The site on this thioredoxin-like fold domain-containing protein poses a problem of mixed chemistry. Its largely helical surface sets nonpolar side chains and glycines beside charged groups, so a binder has to cover the greasy parts without leaving nearby charges stripped of water and unpaired. The binder here is a nanobody (VHH).

Target sequence: MPLLLSLPAFAAELVMYTRNGCPFCLRFEREVAPVYAKTREGKAAPLRRIDLPAGGVRGEGLREPVIATPTFVLVEEGEEVGRITGYLNDDMFWGLLGRLVAVIETPDQVQRSGTQTQ

Starting nanobody sequence: QVQLVESGGGLVRTGGSLRLSCAASGSTSGIIFWKWYRQAPGLQREWIATISRGGFVAYASSVEGRFTGSRENEETVYLYLNNLEPEDTAVYYCEVFDKADEEYYWGQGTQVTVSS

This is the structural model for those sequences.
């Protein structure tokens, strides 16, 4: 990896705004979180959890305030690229995540054309 | 272990339609999502759609409204390509993530060629 170009994907993160006792947050933690880091999406945008304060969060690179849990915000270079508000089930999360992360996919995927398995 | 075979590609005229298939075999119960990608000569690989195990489908904006993904059964997904244009010419690839193996699997791709 070139030393001068060392910021892979500029440290993209999937920020999960969460709260103790939030039922859908707990469902996400059970259904998705154990697998997330193993996926290409999770490696490109590691999960970071933030407790949502009373009254929500605004500013700081967000396109809209975050007022509910769970809310997942994809952040690249400190700026919101997109978000998933709420969590219903793992099927919906994986579908929406795929679209969300595709926005930030890097040119290094060109190097993989036609390769079987990773 | 999962093996994937894409099929259904071919040569069609502008405005035509095709149905691509992705058939998985082997130990497939761990598959949690399928993805469709395409790669045209000299271009980067482009994400087209993600089809979740439960049948939820998300599309790239470039194909939304023209392409439809669907899940046939536990092992097969389709991508319906409608209103095809020459810029849709590409090799179309199917990819899965299997949570039991914690691995991605790819097919060999199927060529779609759209003539004017």

All structures and effects on binding are computed rather than measured, with each verdict resting on how a structure prediction model rates the interface. Numbering is sequential along each chain and follows no antibody scheme.

At the start, the binder's CDR1 lies against target Trp94, CDR2 follows the target helix from Asp91 to Arg99, and CDR3 covers the target stretch from Val35 to Glu41. Framework residues also take part. Each round makes one substitution in the working design, meaning the best design so far.

## Round 1: p.Phe97Leu

The p.Phe97Leu variant is predicted to bind the target far less tightly than the starting design. Binder Phe97, in CDR3, rests against target Val35, Lys38 and Thr39, and with leucine there the model cannot place the binder reliably. Leucine is still hydrophobic but is smaller and lacks a flat ring, which suggests that greasiness alone is not enough here. Phe97 stays.

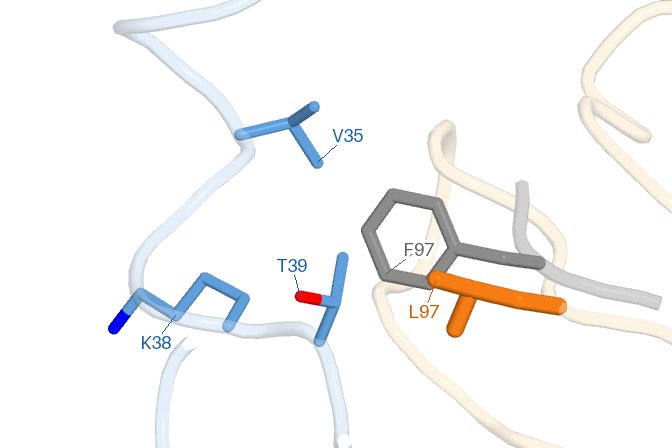
Binder p.Phe97Leu beside target Val35, Lys38 and Thr39, with the old side chain in gray, the new one in orange and target residues in blue. Dashes in these pictures mark polar contacts in a single prediction; some don't hold up in repeat predictions, and the text doesn't count them.

## Round 2: p.Phe33Val

Applied to the working design, p.Phe33Val strongly disfavors predicted binding. Binder Phe33, in CDR1, leans on target Trp94, whereas the valine variant yields no trustworthy arrangement of the complex. A short, branched side chain probably cannot replace the broad surface that phenylalanine offers the tryptophan. The substitution is dropped.

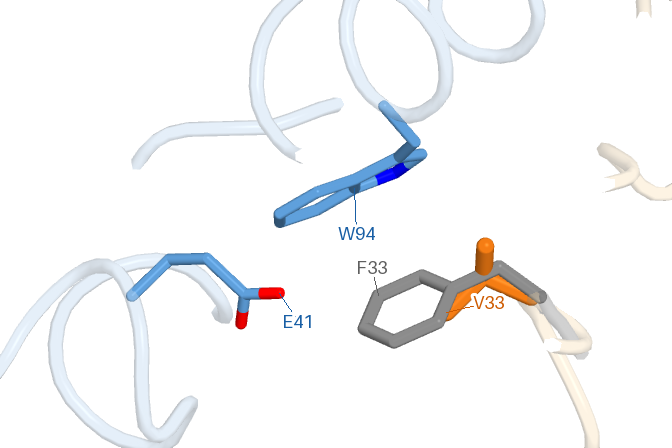
Binder p.Phe33Val near target Glu41 and Trp94, with the variant laid onto the earlier design's pose.

## Round 3: p.Phe33Ile

Per the model, p.Phe33Ile probably impairs recognition of the target. Isoleucine reaches target Trp94 as phenylalanine does, but binder Tyr37 loses its hydrogen bond to target Arg40. The extra carbon may explain why the setback is milder than with valine, although an aromatic ring still appears to fit best. Phe33 is retained.

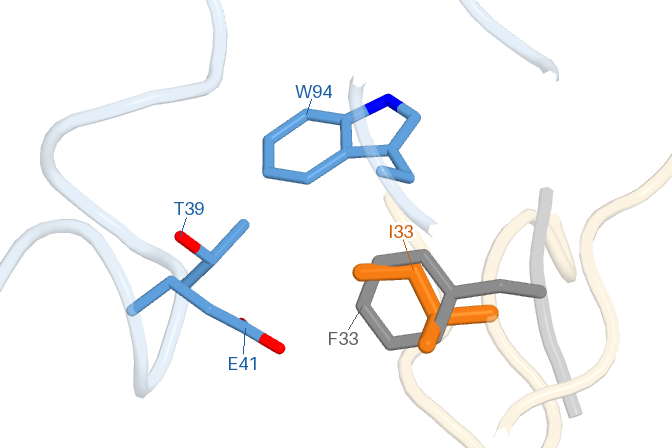
Binder p.Phe33Ile with target Thr39, Glu41 and Trp94.

## Round 4: p.Tyr59Asp

If the binder is given p.Tyr59Asp, it is expected to bind the target about as well as before. This CDR2 residue hydrogen-bonds to target Arg99 through its backbone, so aspartate can keep the bond. The new negative charge forms no salt bridge, and an added hydrogen bond from binder Ser52 to target Asp91 brings no evident benefit. The working design keeps Tyr59.

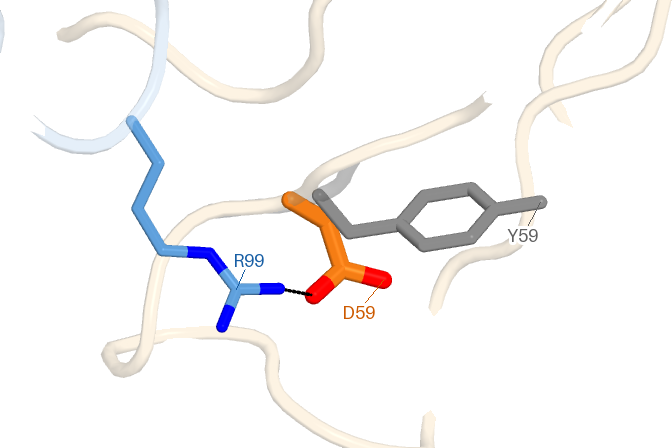
Binder p.Tyr59Asp next to target Arg99.

## Round 5: p.Tyr59Glu

The p.Tyr59Glu variant is computed to bind about as tightly as the working design. The backbone hydrogen bond to target Arg99 disappears, and glutamate only grazes that residue. The bond therefore seems dispensable, and placing an acid near an arginine does not ensure that they pair. The substitution is not carried forward.

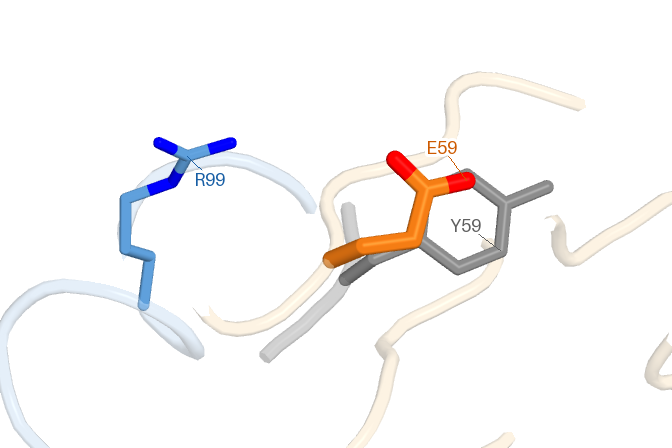
Binder p.Tyr59Glu alongside target Arg99.

## Round 6: p.Ala58Thr

Applied to the working design, p.Ala58Thr favors binding in the prediction. Binder Ala58, in CDR2, hardly reaches target Gly95 and Arg99. Threonine hydrogen-bonds to the backbone of Gly95 and settles against Gly95, Leu96 and Arg99. Glycine leaves a helix backbone accessible, which plausibly suits a compact side chain bearing both a hydroxyl and a methyl group.

Elsewhere, binder Tyr37 gains contact with target Val110, while binder Lys99 leaves target Val35. The Thr58 variant becomes the working design.

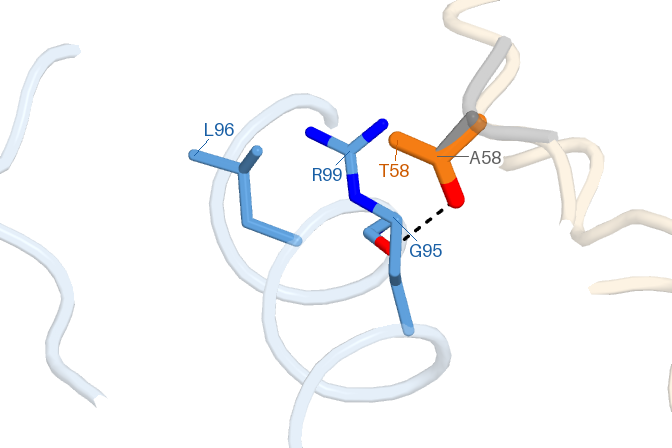
Binder p.Ala58Thr with target Gly95, Leu96 and Arg99.

## Round 7: p.Tyr105Met

According to the model, p.Tyr105Met probably weakens recognition of the target. Binder Tyr105, in CDR3, only brushes target Thr115, and methionine makes no lasting contact. Binder Lys99 regains target Val35, but binder Phe33 and Tyr37 lose their packing against target Thr39 and Val110, respectively. The local contacts explain little, so the effect may be indirect, perhaps through loop shape. Tyr105 stays.

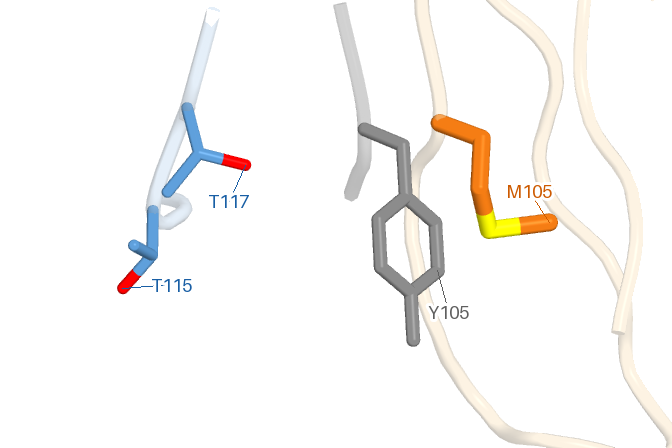
Binder p.Tyr105Met near target Thr115 and Thr117.

## Round 8: p.Tyr59Leu

Given p.Tyr59Leu, the binder is predicted to hold the target much as before. In the current working design, Tyr59 merely skims target Arg99, and leucine does the same. Binder Gln108 picks up a contact with target Gln118. Since both acidic and aliphatic replacements are neutral, the side chain at position 59 appears to contribute little. The working design is unchanged.

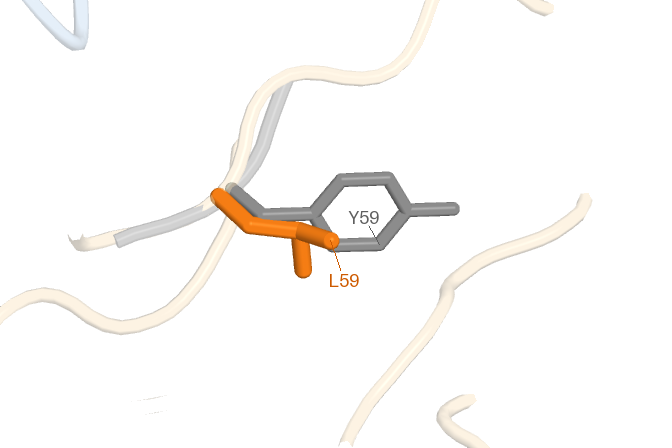
Binder p.Tyr59Leu, with no target residue close enough to be drawn.

## Round 9: p.Gly54Arg

The p.Gly54Arg variant has about the same modelled affinity as the working design. Binder Gly54, in CDR2, makes a backbone hydrogen bond to target Asp91. Arginine preserves it, lies against Asp91 and adds a salt bridge to target Asp90. The backbone of binder Arg53 also bonds to Asp91, and binder Lys35 no longer sits near the like charge of target Arg40.

These apparent gains may be offset by the cost of ordering and desolvating a flexible, charged side chain. Gly54 is kept.

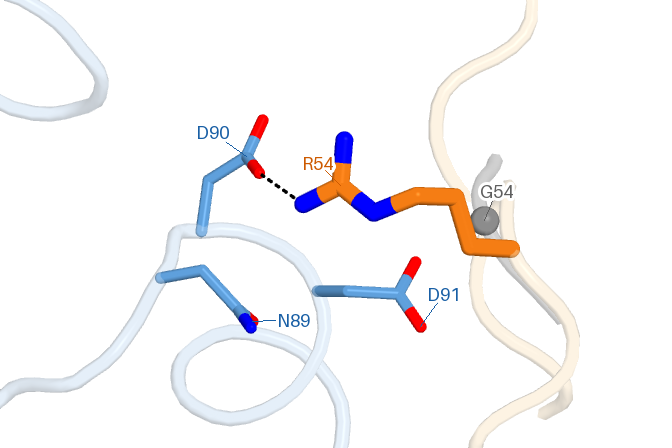
Binder p.Gly54Arg with target Asn89, Asp90 and Asp91.

## Round 10: p.Phe97Asn

Introduced into the working design, p.Phe97Asn sharply disfavors computed binding. Phenylalanine covers target Val35, Lys38 and Thr39, while asparagine leaves the binder's placement uncertain. A small polar amide fails as leucine does, consistent with a need for the size and flat face of a ring. The substitution is discarded.

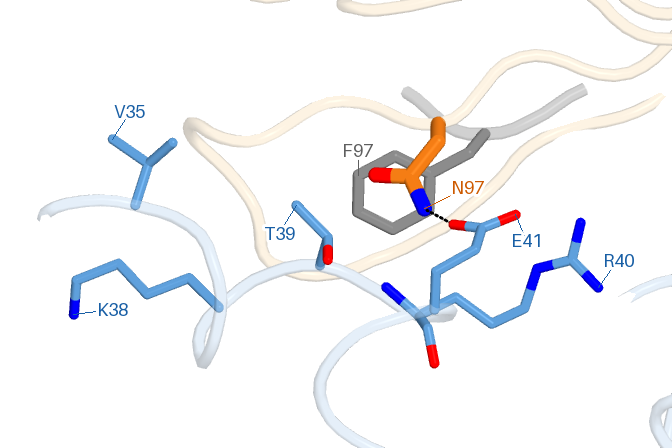
Binder p.Phe97Asn among target Val35, Lys38, Thr39, Arg40 and Glu41.

## Round 11: p.Glu103Thr

Per the model, p.Glu103Thr probably leaves recognition of the target intact. Binder Glu103, in CDR3, hydrogen-bonds to target Thr115, but threonine finds no stable partner. The binder shifts, and its Tyr37 and Arg45 lose contact with target Val110 and Gln111, respectively. These contacts near the target's C-terminus seem to carry little weight. Glu103 remains.

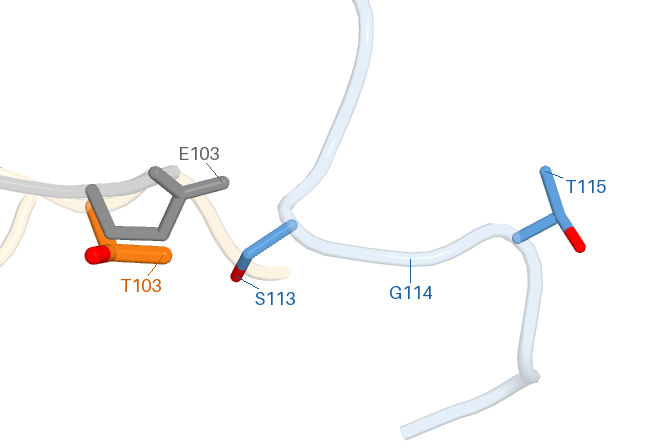
Binder p.Glu103Thr beside target Ser113, Gly114 and Thr115.

## Round 12: p.Arg53Lys

If the binder receives p.Arg53Lys, its predicted binding is essentially unchanged. Arginine and lysine both make only glancing contact with target Asp91 from CDR2, and the positive charge is conserved. Binder Tyr37 and Arg45 again part from target Val110 and Gln111 at no apparent cost. The working design keeps Arg53.

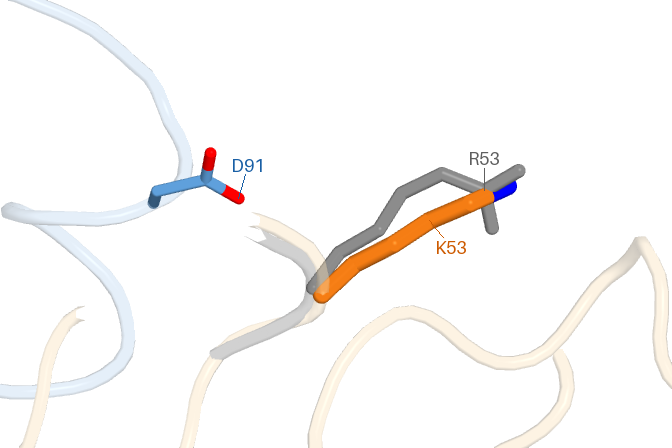
Binder p.Arg53Lys near target Asp91, with the old binder laid onto the new pose.

## Round 13: p.Phe97Tyr

The p.Phe97Tyr variant is predicted to bind far more tightly than the working design. Where phenylalanine meets target Val35, Lys38 and Thr39, tyrosine rests only on Thr39, and binder Phe33 loses its own contact with that threonine. The gains lie elsewhere: target Glu105 now takes a salt bridge from binder Lys35 and a hydrogen bond from binder Tyr37, and binder Lys99 returns to target Val35.

The new hydroxyl shows no hydrogen bond to the target. A reasonable inference is that tyrosine preserves the ring while letting nearby polar groups pair more favorably. Tyr97 joins Thr58 in the working design.

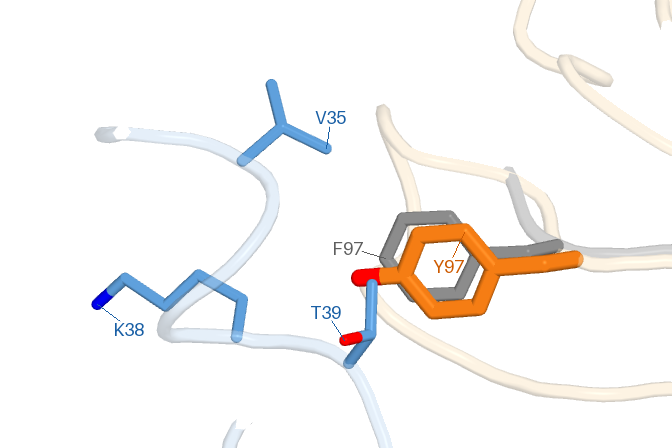
Binder p.Phe97Tyr with target Val35, Lys38 and Thr39.

## Round 14: p.Phe56Glu

Applied to the working design, p.Phe56Glu heavily disfavors modelled binding. Binder Phe56, in CDR2, spreads over target Met92, Gly95 and Leu96, and with glutamate no dependable complex emerges. That nonpolar patch offers a carboxylate little in exchange for its water, and target Asp91 nearby may add repulsion. Phe56 is retained.

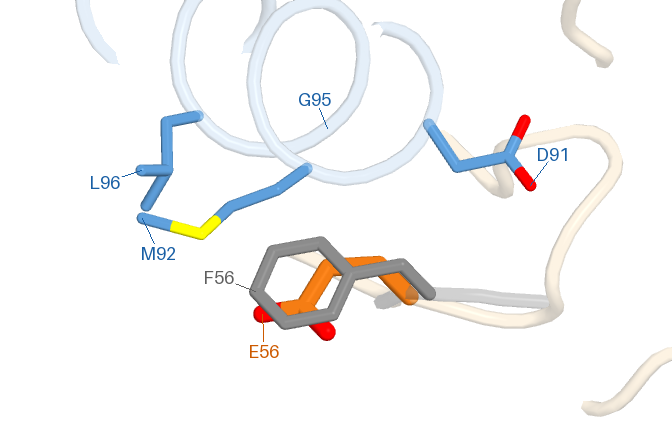
Binder p.Phe56Glu beside target Asp91, Met92, Gly95 and Leu96.

## Round 15: p.Tyr97Ser

By the model's estimate, p.Tyr97Ser probably impairs recognition of the target severely. Tyrosine sits against target Thr39, whereas the serine variant cannot be positioned with confidence. Serine keeps a hydroxyl but gives up the ring and its reach, so a hydroxyl alone appears insufficient. Tyr97 stays.

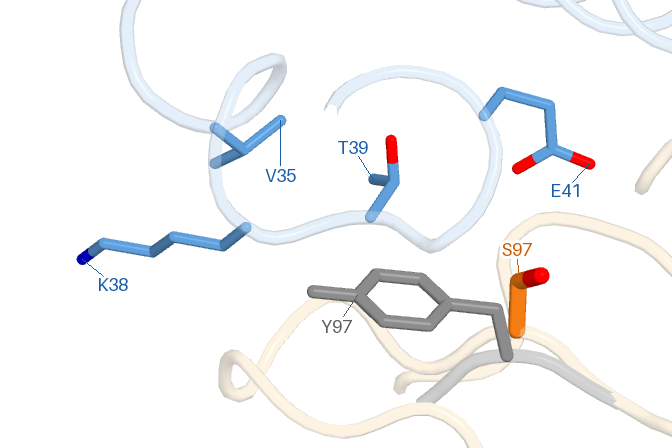
Binder p.Tyr97Ser with target Val35, Lys38, Thr39 and Glu41.

## Round 16: p.Tyr104Ala

If the binder is given p.Tyr104Ala, it is expected to bind the target worse. Binder Tyr104, in CDR3, lies against target Arg40 and Ser113 and hydrogen-bonds to Glu41 and the Arg40 backbone. Alanine makes only a backbone-to-backbone hydrogen bond with target Thr115.

Binder Phe33, Trp106 and Gln108 gain contacts with target Glu41, Val110 and Gln118, respectively, but these apparently cannot replace tyrosine's combination of packing and polar bonding. The substitution is dropped.

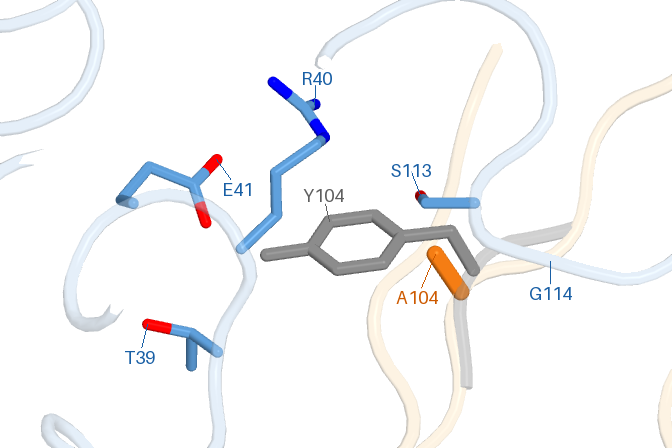
Binder p.Tyr104Ala among target Thr39, Arg40, Glu41, Ser113 and Gly114.

## Round 17: p.Thr58His

The p.Thr58His variant is computed to bind far less tightly than the working design. Histidine still touches target Gly95, Leu96 and Arg99 but lacks threonine's hydrogen bond to the Gly95 backbone. Binder Phe56 trades target Gly95 and Leu96 for Asp91, the backbone of binder Arg53 bonds to Asp91, and binder Gln44 loses target Pro107. The bulkier ring probably crowds Phe56 off part of its nonpolar patch. Thr58 is kept.

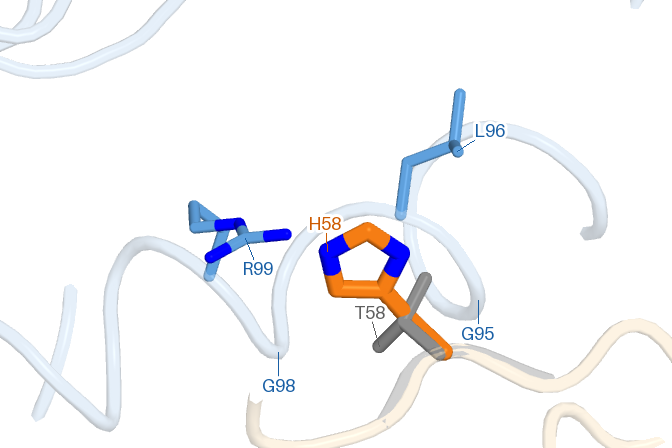
Binder p.Thr58His near target Gly95, Leu96, Gly98 and Arg99, with the old binder laid onto the new pose.

## The resulting design

The best design overall carries p.Ala58Thr and p.Phe97Tyr. It is predicted to bind far better than the starting nanobody, and its interface is modelled with confidence.

Final nanobody sequence: QVQLVESGGGLVRTGGSLRLSCAASGSTSGIIFWKWYRQAPGLQREWIATISRGGFVTYASSVEGRFTGSRENEETVYLYLNNLEPEDTAVYYCEVYDKADEEYYWGQGTQVTVSS

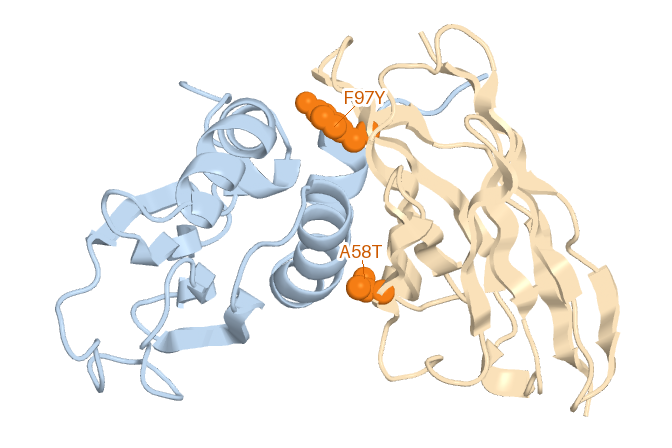
The whole final complex, with the target in pale blue, the binder in pale orange and the changed side chains, Thr58 and Tyr97, as orange spheres.

## What this target wants

The predictions favor aromatic side chains at the main contact points. Binder position 97, against target Thr39, does best with tyrosine, followed by phenylalanine. Binder Phe33 suits target Trp94, binder Phe56 suits the target patch of Met92, Gly95 and Leu96, and binder Tyr104 suits target Arg40 and Glu41. At binder position 58, the preference is for compact threonine, which can hydrogen-bond to the backbone of target Gly95.

In the final model, binder Lys35 pairs with target Glu41 and Glu105, binder Glu95 pairs with target Arg40, and binder Trp47 covers target Gly98, Arg99 and Ala102, although no round tests those binder positions.

The predictions argue against nonaromatic residues at binder positions 33 and 97, an acid at 56, histidine at 58, alanine at 104 and methionine at 105. The substitutions tried at 53, 54, 59 and 103 make little difference, even when they add a salt bridge. What the model favors is keeping the aromatic contacts and making small, close-fitting polar additions among them.